The target is human gamma-aminobutyric acid receptor-associated protein.

Target sequence: MKFVYKEEHPFEKRRSEGEKIRKKYPDRVPVIVEKAPKARIGDLDKKKYLVPSDLTVGQFYFLIRKRIHLRAEDALFFFVNNVIPPTSATMGQLYQEHHEEDFFLYIAYSDESVYG

Starting antibody Fv: VH: EVQLLESGGGLVQPGGSLRLSCAASGFTFSNYVMSWVRQAPGKGLEWVSSISPSGSYTYYADSVKGRFTISRDNSKNTLYLQMNSLRAEDTAVYYCARLLYIGYSWGDVLDVWGQGTTVTVSS VL: QAVLTQPASLSASPGASASLTCTLRSGFSVGEYDIYWYQQKPGSPPQYLLRYYSDSDKQQGSGVPSRFSGSKDASANAGILLISGLQSEDEADYYCMIYDIVDLVFGGGTKLTVL

Structure prediction before any mutation:
């Protein structure tokens, strides 16, 4: 999956930041959230989030919906490593399974159930 | 009611040592990152040090690295700052502050501050 | 290393507005940072006012009047604290702050005088 954050920030700086954050805030996970390249949905003005480990993916959906001003009928899908995560999983579980070597979890969002 | 109370300030000669304490009450102390922030007379705020909830990770401003040691005793709800090799420029009011997570923002806010304890380093 | 610069003083009349700037050092983009604002009155510790990242990502401190608001000026690479409807109790020192990864970086503070 392609993230603008990785193009704008060198790996060593991302890794240093992610590692320090995880050590300072062990009950929280650093997350990068970006719109999927072909998605026809509102943009986020903020890409970088520090999220409680016990927050569910479903609760995080609700936060993102509010930030991009989605109506109740509008679709929203998250993708982690090209797979839609279960809404009942915690952000901590998702982080532990899918965080990258820079200590960040990367999530793409789209209005469609297929990443593209 | 959330409260932080600093103590242990005083007059000390250059090269001396002091240990500051901050007693916490009204919240679950062990859940919070804690910080020391100082303010020299007539000057602005300067971050000194932060410590993780468990005490396992500590962070220092460059100006105090190697001289100051932050610690906590979660069983006593107390934050400490051991200050060694004190210099005249360390003269300040030292505040204890709690970092509160305020949603999904990057970082925490210093939402509760103690009233401060004064350290004077003078020959 | 990130550095925040604030003017040392600012004066404004009661009922007017004051715009307090917090300029981030060249090489760092203000758009990437949460800007925290603190108020300090003489003889008292600082108090949290608000945090501003964007219009959709901001937070007012508990009990802080809505006449206090945050913004950013991208062309000046600065965070802005706007105080409208100035009152005599708004006379104080104002500090901005950011996180440089895990380090807290304060601006030098602005003394606001309400004449």
């Amino acid at each position: 999956m392609k993230f603008v954050y990785k193009e704008e920030h060198p790996f060593e700086k991302r890794r240093s930041e992610g590692e320090k954050i995880r050590k300072k805030y062990p009950d929280r996970v650093p997350v990068i959230v970006e719109k999927a390249p072909k998605a026809r949905i509102g943009d986020l003005d903020k890409k970088k989030y520090l999220v409680p480990s016990d927050l569910t993916v479903g609760q995080f959906y609700f936060l993102i919906r509010k930030r991009i001003h989605l109506r109740a009928e509008d679709a929203l899908f998250f993708f982690v490593n090209n797979v839609i995560p279960p809404t009942s999983a915690t952000m901590g579980q998702l982080y532990q399974e899918h965080h990258e070597e820079d200590f960040f979890l990367y999530i793409a969002y789209s209005d469609e159930s297929v990443y593209g | 009611e959330v409260q932080l109370l600093e103590s242990g300030g005083g007059l000390v000669q250059p090269g001396g040592s002091l240990r500051l304490s901050c007693a916490a009450s009204g919240f679950t102390f062990s859940n919070y990152v804690m910080s020391w922030v100082r303010q020299a007379p007539g000057k602005g705020l300067e971050w000194v040090s932060s410590i993780s909830p468990s005490g396992s990770y500590t962070y220092y401003a460059d100006s105090v690295k190697g001289r100051f040691t932050i610690s906590r005793d979660n069983s006593k709800n107390t934050l400490y700052l051991q200050m060694n090799s004190l210099r005249a420029e360390d003269t300040a009011v030292y505040y204890c502050a709690r970092l509160l997570y305020i949603g999904y923002s990057w970082g925490d806010v210093l939402d509760v501050w103690g009233q401060g304890t004064t350290v004077t380093v003078s020959s | 290393q990130a550095v925040l610069t604030q003017p040392a003083s600012l004066s404004a009349s009661p009922g007017a507005s004051a715009s307090l700037t917090c300029t981030l050092r060249s090489g760092f983009s203000v758009g990437e940072y949460d800007i925290y604002w603190y108020q300090q009155k003489p003889g008292s510790p600082p108090q949290y006012l608000l945090r501003y990242y964007s219009d959709s990502d901001k937070q007012q401190g508990s009990g802080v009047p809505s006449r206090f608001s945050g913004s950013k000026d991208a062309s000046a690479n600065a965070g802005i604290l706007l105080i409208s409807g100035l009152q005599s109790e708004d006379e104080a020192d104002y500090y901005c702050m950011i996180y440089d990864i895990v380090d807290l970086v304060f601006g030098g503070g602005t003394k606001l005088t309400v004449l």

All structures and binding outcomes here are computed predictions, not laboratory measurements.

The first mutant carries light S54K, in CDR-L2 (numbering runs sequentially along each chain). In the starting design, which serves as the template, light Ser54 rests against target Asp45 and hydrogen-bonds to it. Predicted affinity is lower. Although a lysine could in principle pair with aspartate, this one finds no steady partner, and the antibody takes a different pose. The long side chain probably cannot reproduce the close hydrogen bond of serine. The swap is dropped.

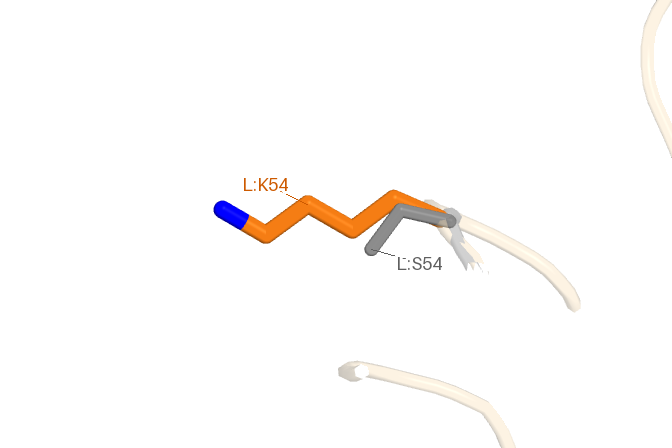
Light S54K, with the old binder laid onto the new pose, the old side chain gray and the new one orange; target residues, otherwise blue, are too distant to be drawn. Only one of the repeated predictions is pictured each time, with dashes for its possible hydrogen bonds; the text goes by what most predictions agree on, which may be fewer bonds.

Next door, light Y53W enlarges an aromatic ring that lies against target Lys46. The predicted effect is neutral. Tryptophan leans on the same lysine, while heavy Tyr101 loses its packing against target Leu50. Either ring seems able to cover the lysine's hydrocarbon stem, and the template keeps its tyrosine.

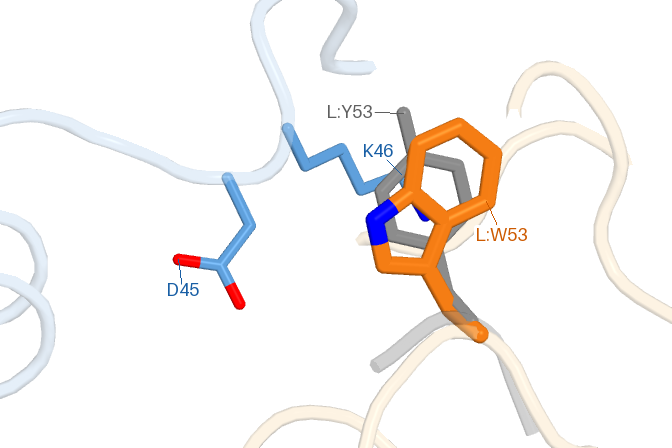
Light Y53W beside target Asp45 and Lys46.

Heavy S52N and P53K arrive together in CDR-H2, where Ser52 only grazes target Lys23 and Lys24, and Pro53 just reaches that same Lys24. The pair is strongly favored by the calculation. Heavy Asn52 hydrogen-bonds to the backbone of target Lys23 and rests against Lys24, while heavy Lys53 forms a salt bridge with target Asp27. These gains apparently outweigh the lysine's closeness to positively charged target Arg28 and some lost contacts, including the bond from heavy Tyr59 to the target Lys20 backbone. Neither swap can be credited alone, and both enter the template.

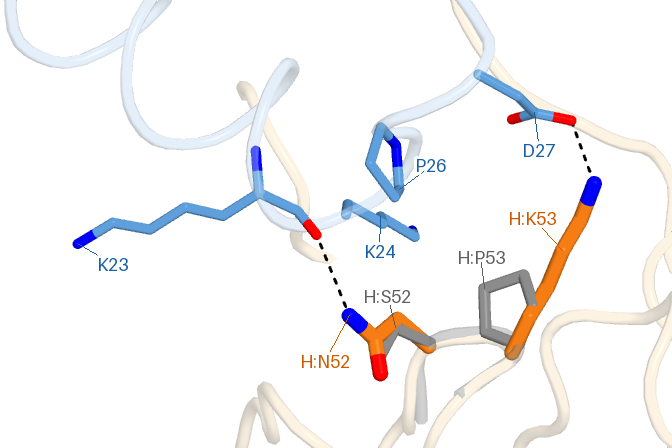
Heavy S52N and P53K with target Lys23, Lys24, Pro26 and Asp27.

Light D57Y replaces a CDR-L2 aspartate that forms salt bridges with target Lys46 and Arg67. Predicted affinity is about the same. Tyrosine lies against both basic side chains, and light Ser56 gains a backbone hydrogen bond to target Arg67. The new contacts may compensate for the lost charge pairing. The template is unchanged.

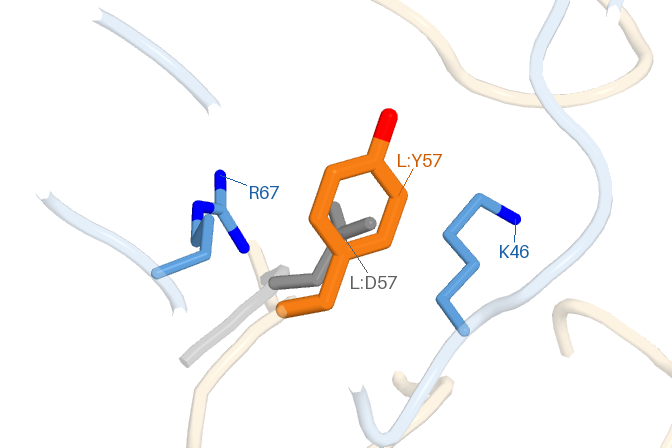
Light D57Y with target Lys46 and Arg67.

Light D57Q exchanges the same salt-bridging aspartate for a neutral amide. The calculation has no clear preference. Glutamine touches target Lys46 and Arg67 and hydrogen-bonds to Tyr49 and Arg67. Taken with the tyrosine mutant, this suggests that negative charge is optional here if other contacts replace it. Aspartate stays.

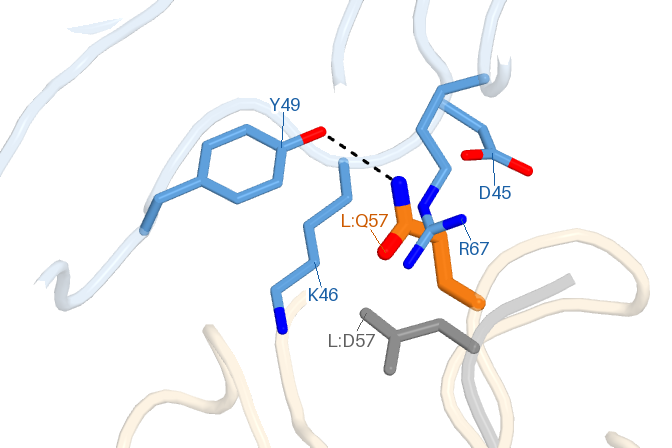
Light D57Q among target Asp45, Lys46, Tyr49 and Arg67.

In CDR-H3, heavy Y104G removes a ring that sits on target Val51, Pro52 and Leu63. The modelled interface deteriorates sharply. Glycine makes only glancing contact with target Lys46, Leu50 and Arg67, and the pose shifts: heavy Lys53 reaches target Asp54, but heavy Asn52 loses its hold on target Lys23 and Lys24. The ring likely both buries a hydrophobic patch and steadies the antibody's orientation, and glycine may also loosen the loop. The template retains tyrosine.

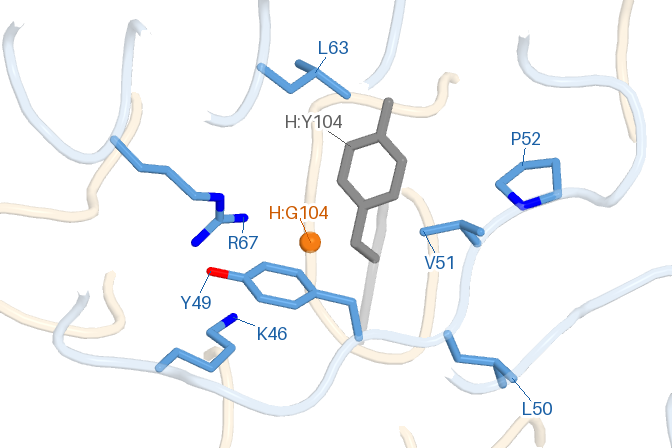
Heavy Y104G with target residues including Val51, Pro52, Leu63 and Arg67.

Another mutant combines heavy Y104D, at that hydrophobic patch, with light E32D in CDR-L1. Light Glu32 hydrogen-bonds to target His9 and lies near the like charge of target Glu8. This is a much poorer predicted binder. Heavy Asp104 gains a salt bridge to target Arg67 and a backbone hydrogen bond to Lys46, whereas light Asp32 has no steady contact. Uncovering the patch is a plausible cause, given the glycine result, but the two swaps are not separated here. Neither is kept.

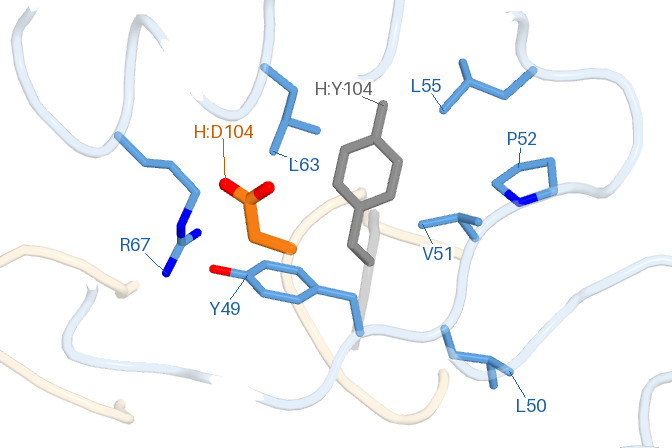
Heavy Y104D with target residues including Val51, Pro52, Leu55, Leu63 and Arg67.

Heavy Y57Q and Y101D replace two other tyrosines. Heavy Tyr57, in CDR-H2, touches target Lys23; heavy Tyr101, in CDR-H3, lies against target Arg28 and Pro52 and hydrogen-bonds to the Leu50 backbone. Predicted affinity hardly moves. The glutamine still touches target Lys23, and the aspartate forms a salt bridge with Arg28. That charge pair may offset the ring's lost contacts, although opposing effects of the two swaps cannot be excluded. The template stands.

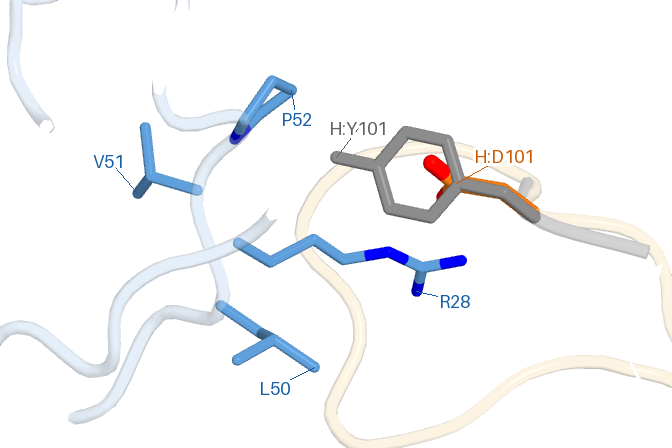
Heavy Y101D with target Arg28, Leu50, Val51 and Pro52.

Heavy W106F shrinks a CDR-H3 ring lodged among target Ile21, Pro30, Lys48, Tyr49, Leu50 and Phe104. The tryptophan also touches target Glu17 and hydrogen-bonds to it. The predicted effect is positive. Phenylalanine gives up that bond but keeps the contacts with the rest of this largely hydrophobic pocket. The smaller ring may sit more comfortably, though the contacts alone do not explain the gain. This mutant becomes the template.

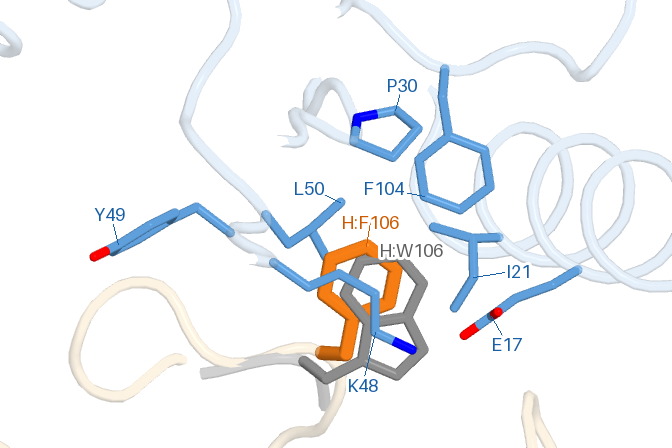
Heavy W106F amid target Glu17, Ile21, Pro30, Lys48, Tyr49, Leu50 and Phe104.

Light Y53D puts an acid in place of the ring that rests on target Lys46. It is strongly disfavored by the calculation. The aspartate does form a salt bridge with that lysine, but the ring's packing is gone, and light Glu32 loses its bond to target His9. Since tryptophan is tolerated, a broad aromatic surface seems to matter more than charge, perhaps because light Asp57 already offers the lysine an acidic partner. The swap is discarded.

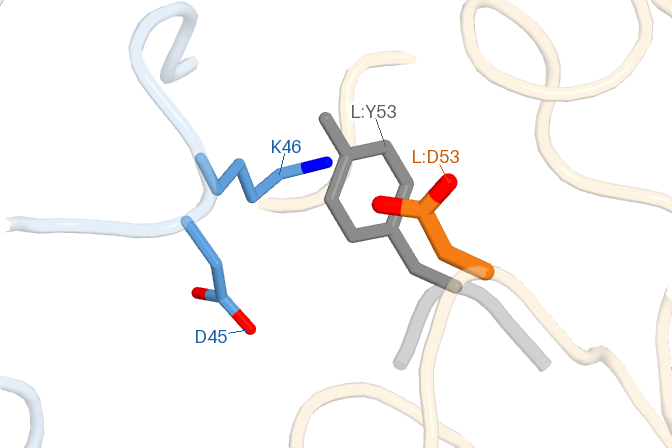
Light Y53D next to target Asp45 and Lys46.

Heavy L99E also introduces an acid, at a CDR-H3 leucine that only brushes target Tyr25. The modelled interface improves. Glutamate forms a salt bridge with target Lys24 and a hydrogen bond with Tyr25, while heavy Asp108 gives up its own bond to that tyrosine. The likely advantage is that a nearly idle side chain now has complementary polar partners, at little cost in packing. The swap joins the template.

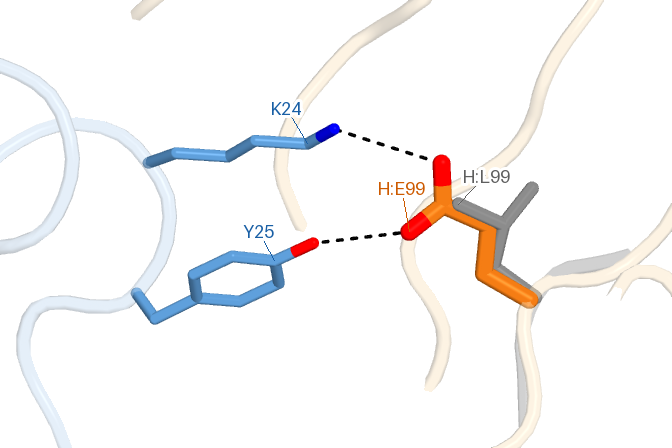
Heavy L99E with target Lys24 and Tyr25.

Heavy S105T adds a methyl group to a CDR-H3 serine in faint contact with target Lys46 and Leu50. Predicted binding is essentially unchanged. Threonine remains just as peripheral, although light Asp34 picks up a salt bridge with target Lys46. The methyl apparently fits without burying anything useful, and serine is retained.

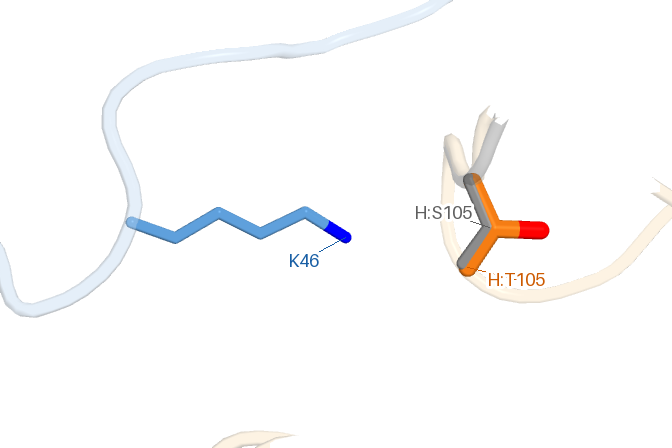
Heavy S105T near target Lys46.

Heavy Y57S trims away the CDR-H2 ring that leans on target Lys23. The mutant is a comparable predicted binder. Serine still reaches the lysine, as glutamine does, so this contact seems not to need a large side chain. The template remains as it is.

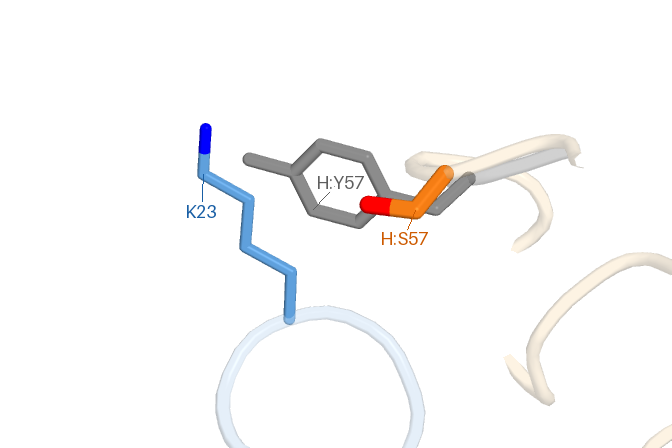
Heavy Y57S beside target Lys23.

Heavy Y101Q alters the tyrosine that contacts target Arg28, Pro52 and the Leu50 backbone. The calculation neither favors nor disfavors it. Glutamine lies along target Arg28 and hydrogen-bonds to it, and heavy Tyr104 adds contacts with target Tyr49 and Leu55. Tyrosine, aspartate and glutamine all engage the arginine, which may be what this position mainly requires. The swap is not carried forward.

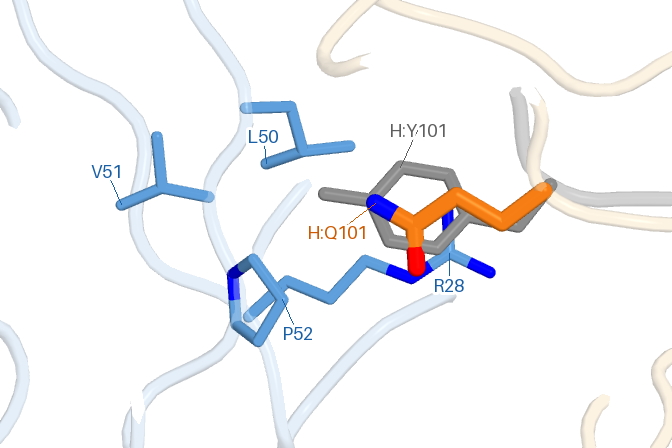
Heavy Y101Q with target Arg28, Leu50, Val51 and Pro52.

Heavy Y57S now comes with heavy Y104D, removing the ring on target Lys23 together with the ring on target Val51, Pro52 and Leu63. Predicted affinity is lower. The serine keeps its lysine contact. Heavy Asp104 preserves a backbone-to-backbone hydrogen bond with target Leu50, touches Tyr49 and forms salt bridges with Lys46 and Arg67, but leaves the hydrophobic patch. Because Y57S alone is neutral on this template, the loss points to Y104D: salt bridges seem a poor substitute for this ring. Both swaps are set aside.

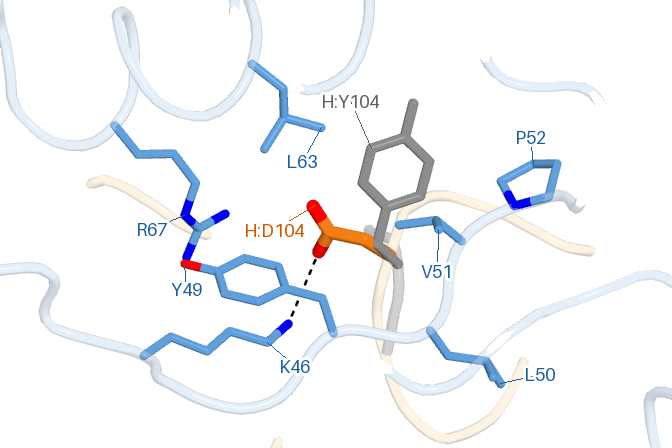
Heavy Y104D with target residues including Lys46, Tyr49, Leu50, Pro52 and Arg67.

Heavy F106W returns tryptophan to the pocket around target Ile21 and Leu50, while light I101G strips a CDR-L3 side chain from target Glu17 and Lys20. The net predicted effect is negligible. Tryptophan regains its hydrogen bond to target Glu17, and glycine only skims Glu17 and Ile21. The earlier preference for phenylalanine would suggest a loss. Gains elsewhere, such as a bond from heavy Tyr59 to the target Lys20 backbone, may compensate, but the contacts do not settle it. Neither swap is adopted.

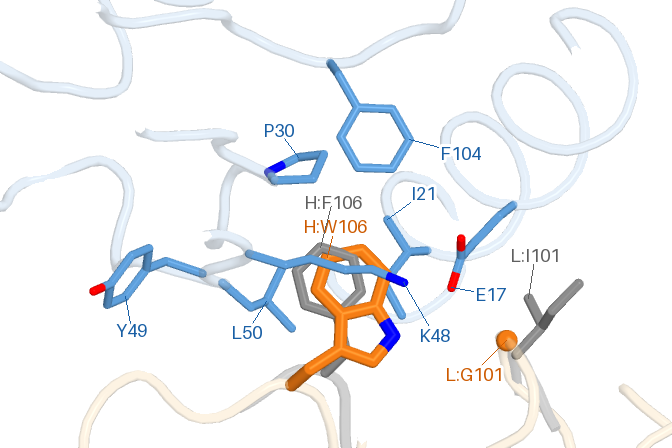
Heavy F106W and light I101G with target residues including Glu17, Ile21, Leu50 and Phe104.

On its own, light I101A shortens the same isoleucine, which lies across Glu17 and Lys20 on a target helix. Predicted affinity holds level. Alanine keeps the glutamate contact and loses the lysine, whose backbone again bonds to heavy Tyr59. The bulk of isoleucine therefore appears dispensable, though the template keeps it.

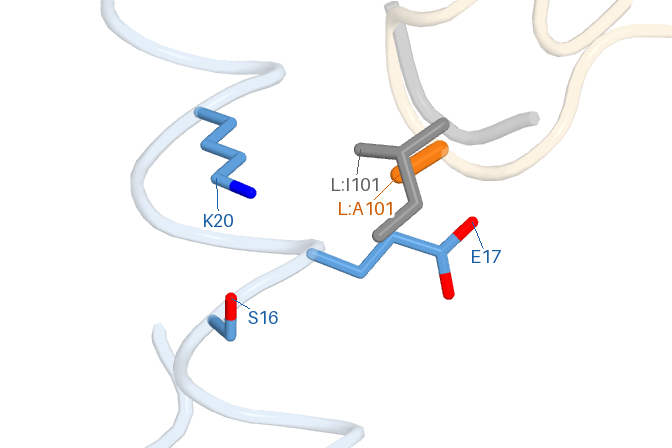
Light I101A with target Ser16, Glu17 and Lys20.

Heavy S105W places a large ring where serine scarcely reaches target Lys46 and Leu50. The result is a poorer predicted binder. Tryptophan presses against target Lys46, Tyr49 and Arg67, but heavy Tyr101 loses its bond to the target Leu50 backbone and heavy Phe106 loses touch with target Glu17. Unlike threonine, it is probably bulky enough to disturb the surrounding loop, so added contact brings a net cost. Serine stays.

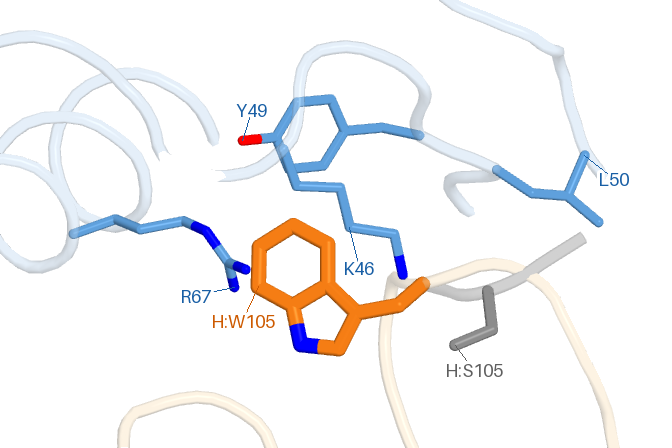
Heavy S105W with target Lys46, Tyr49, Leu50 and Arg67.

Heavy F106W is also paired with light D57Q, changing both the phenylalanine in the hydrophobic pocket and the aspartate that bridges target Lys46 and Arg67. The calculation rates this mutant about equal to the template. Tryptophan again bonds to target Glu17, glutamine bonds to target Tyr49 and Arg67, and light Asp34 gains a salt bridge with target Lys46. The polar contacts seem to rearrange at little cost, and the advantage of phenylalanine may depend on its surroundings. The template is retained.

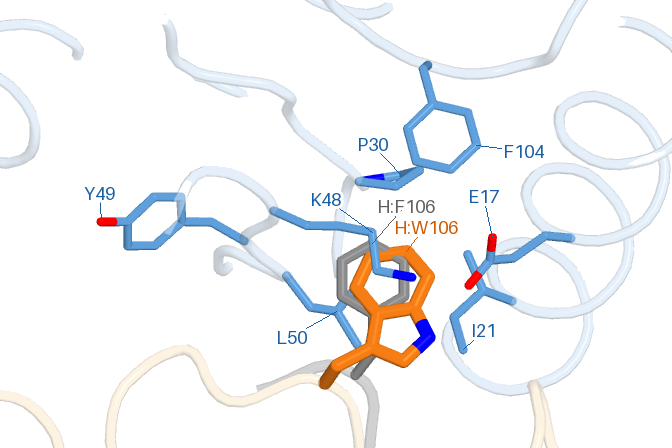
Heavy F106W among target Glu17, Ile21, Pro30, Lys48, Tyr49, Leu50 and Phe104.

The best design overall carries heavy S52N, P53K, L99E and W106F, with the light chain unchanged. It is a far better predicted binder than the starting antibody, and its interface is modelled with confidence.

Final sequence: VH: EVQLLESGGGLVQPGGSLRLSCAASGFTFSNYVMSWVRQAPGKGLEWVSSINKSGSYTYYADSVKGRFTISRDNSKNTLYLQMNSLRAEDTAVYYCARELYIGYSFGDVLDVWGQGTTVTVSS VL: QAVLTQPASLSASPGASASLTCTLRSGFSVGEYDIYWYQQKPGSPPQYLLRYYSDSDKQQGSGVPSRFSGSKDASANAGILLISGLQSEDEADYYCMIYDIVDLVFGGGTKLTVL

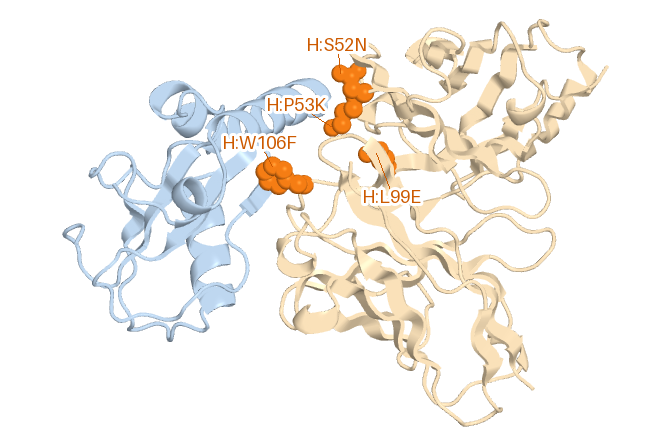
The whole final complex, with the target pale blue, the binder pale orange and the side chains that differ from the start as orange spheres.

Against this target, the predictions favor aromatic side chains at three positions. Heavy 104 suits a tyrosine covering target Val51, Pro52 and Leu63. Heavy 106 fills the pocket lined by target Ile21, Pro30, Leu50 and Phe104, with phenylalanine preferred in the direct comparison and tryptophan tolerated alongside other swaps. Light 53 takes tyrosine or tryptophan against target Lys46.

Around these rings, the calculation favors well-placed polar partners: glutamate at heavy 99 for target Lys24 and Tyr25, asparagine and lysine together at heavy 52 and 53 for the target Lys23 backbone and Asp27, and serine at light 54 for target Asp45. Heavy 57 and 101 and light 57 and 101 are more permissive. The predictions argue against bulk at heavy 105, lysine at light 54, and above all giving up the ring at heavy 104 or light 53, even when a salt bridge forms in its place.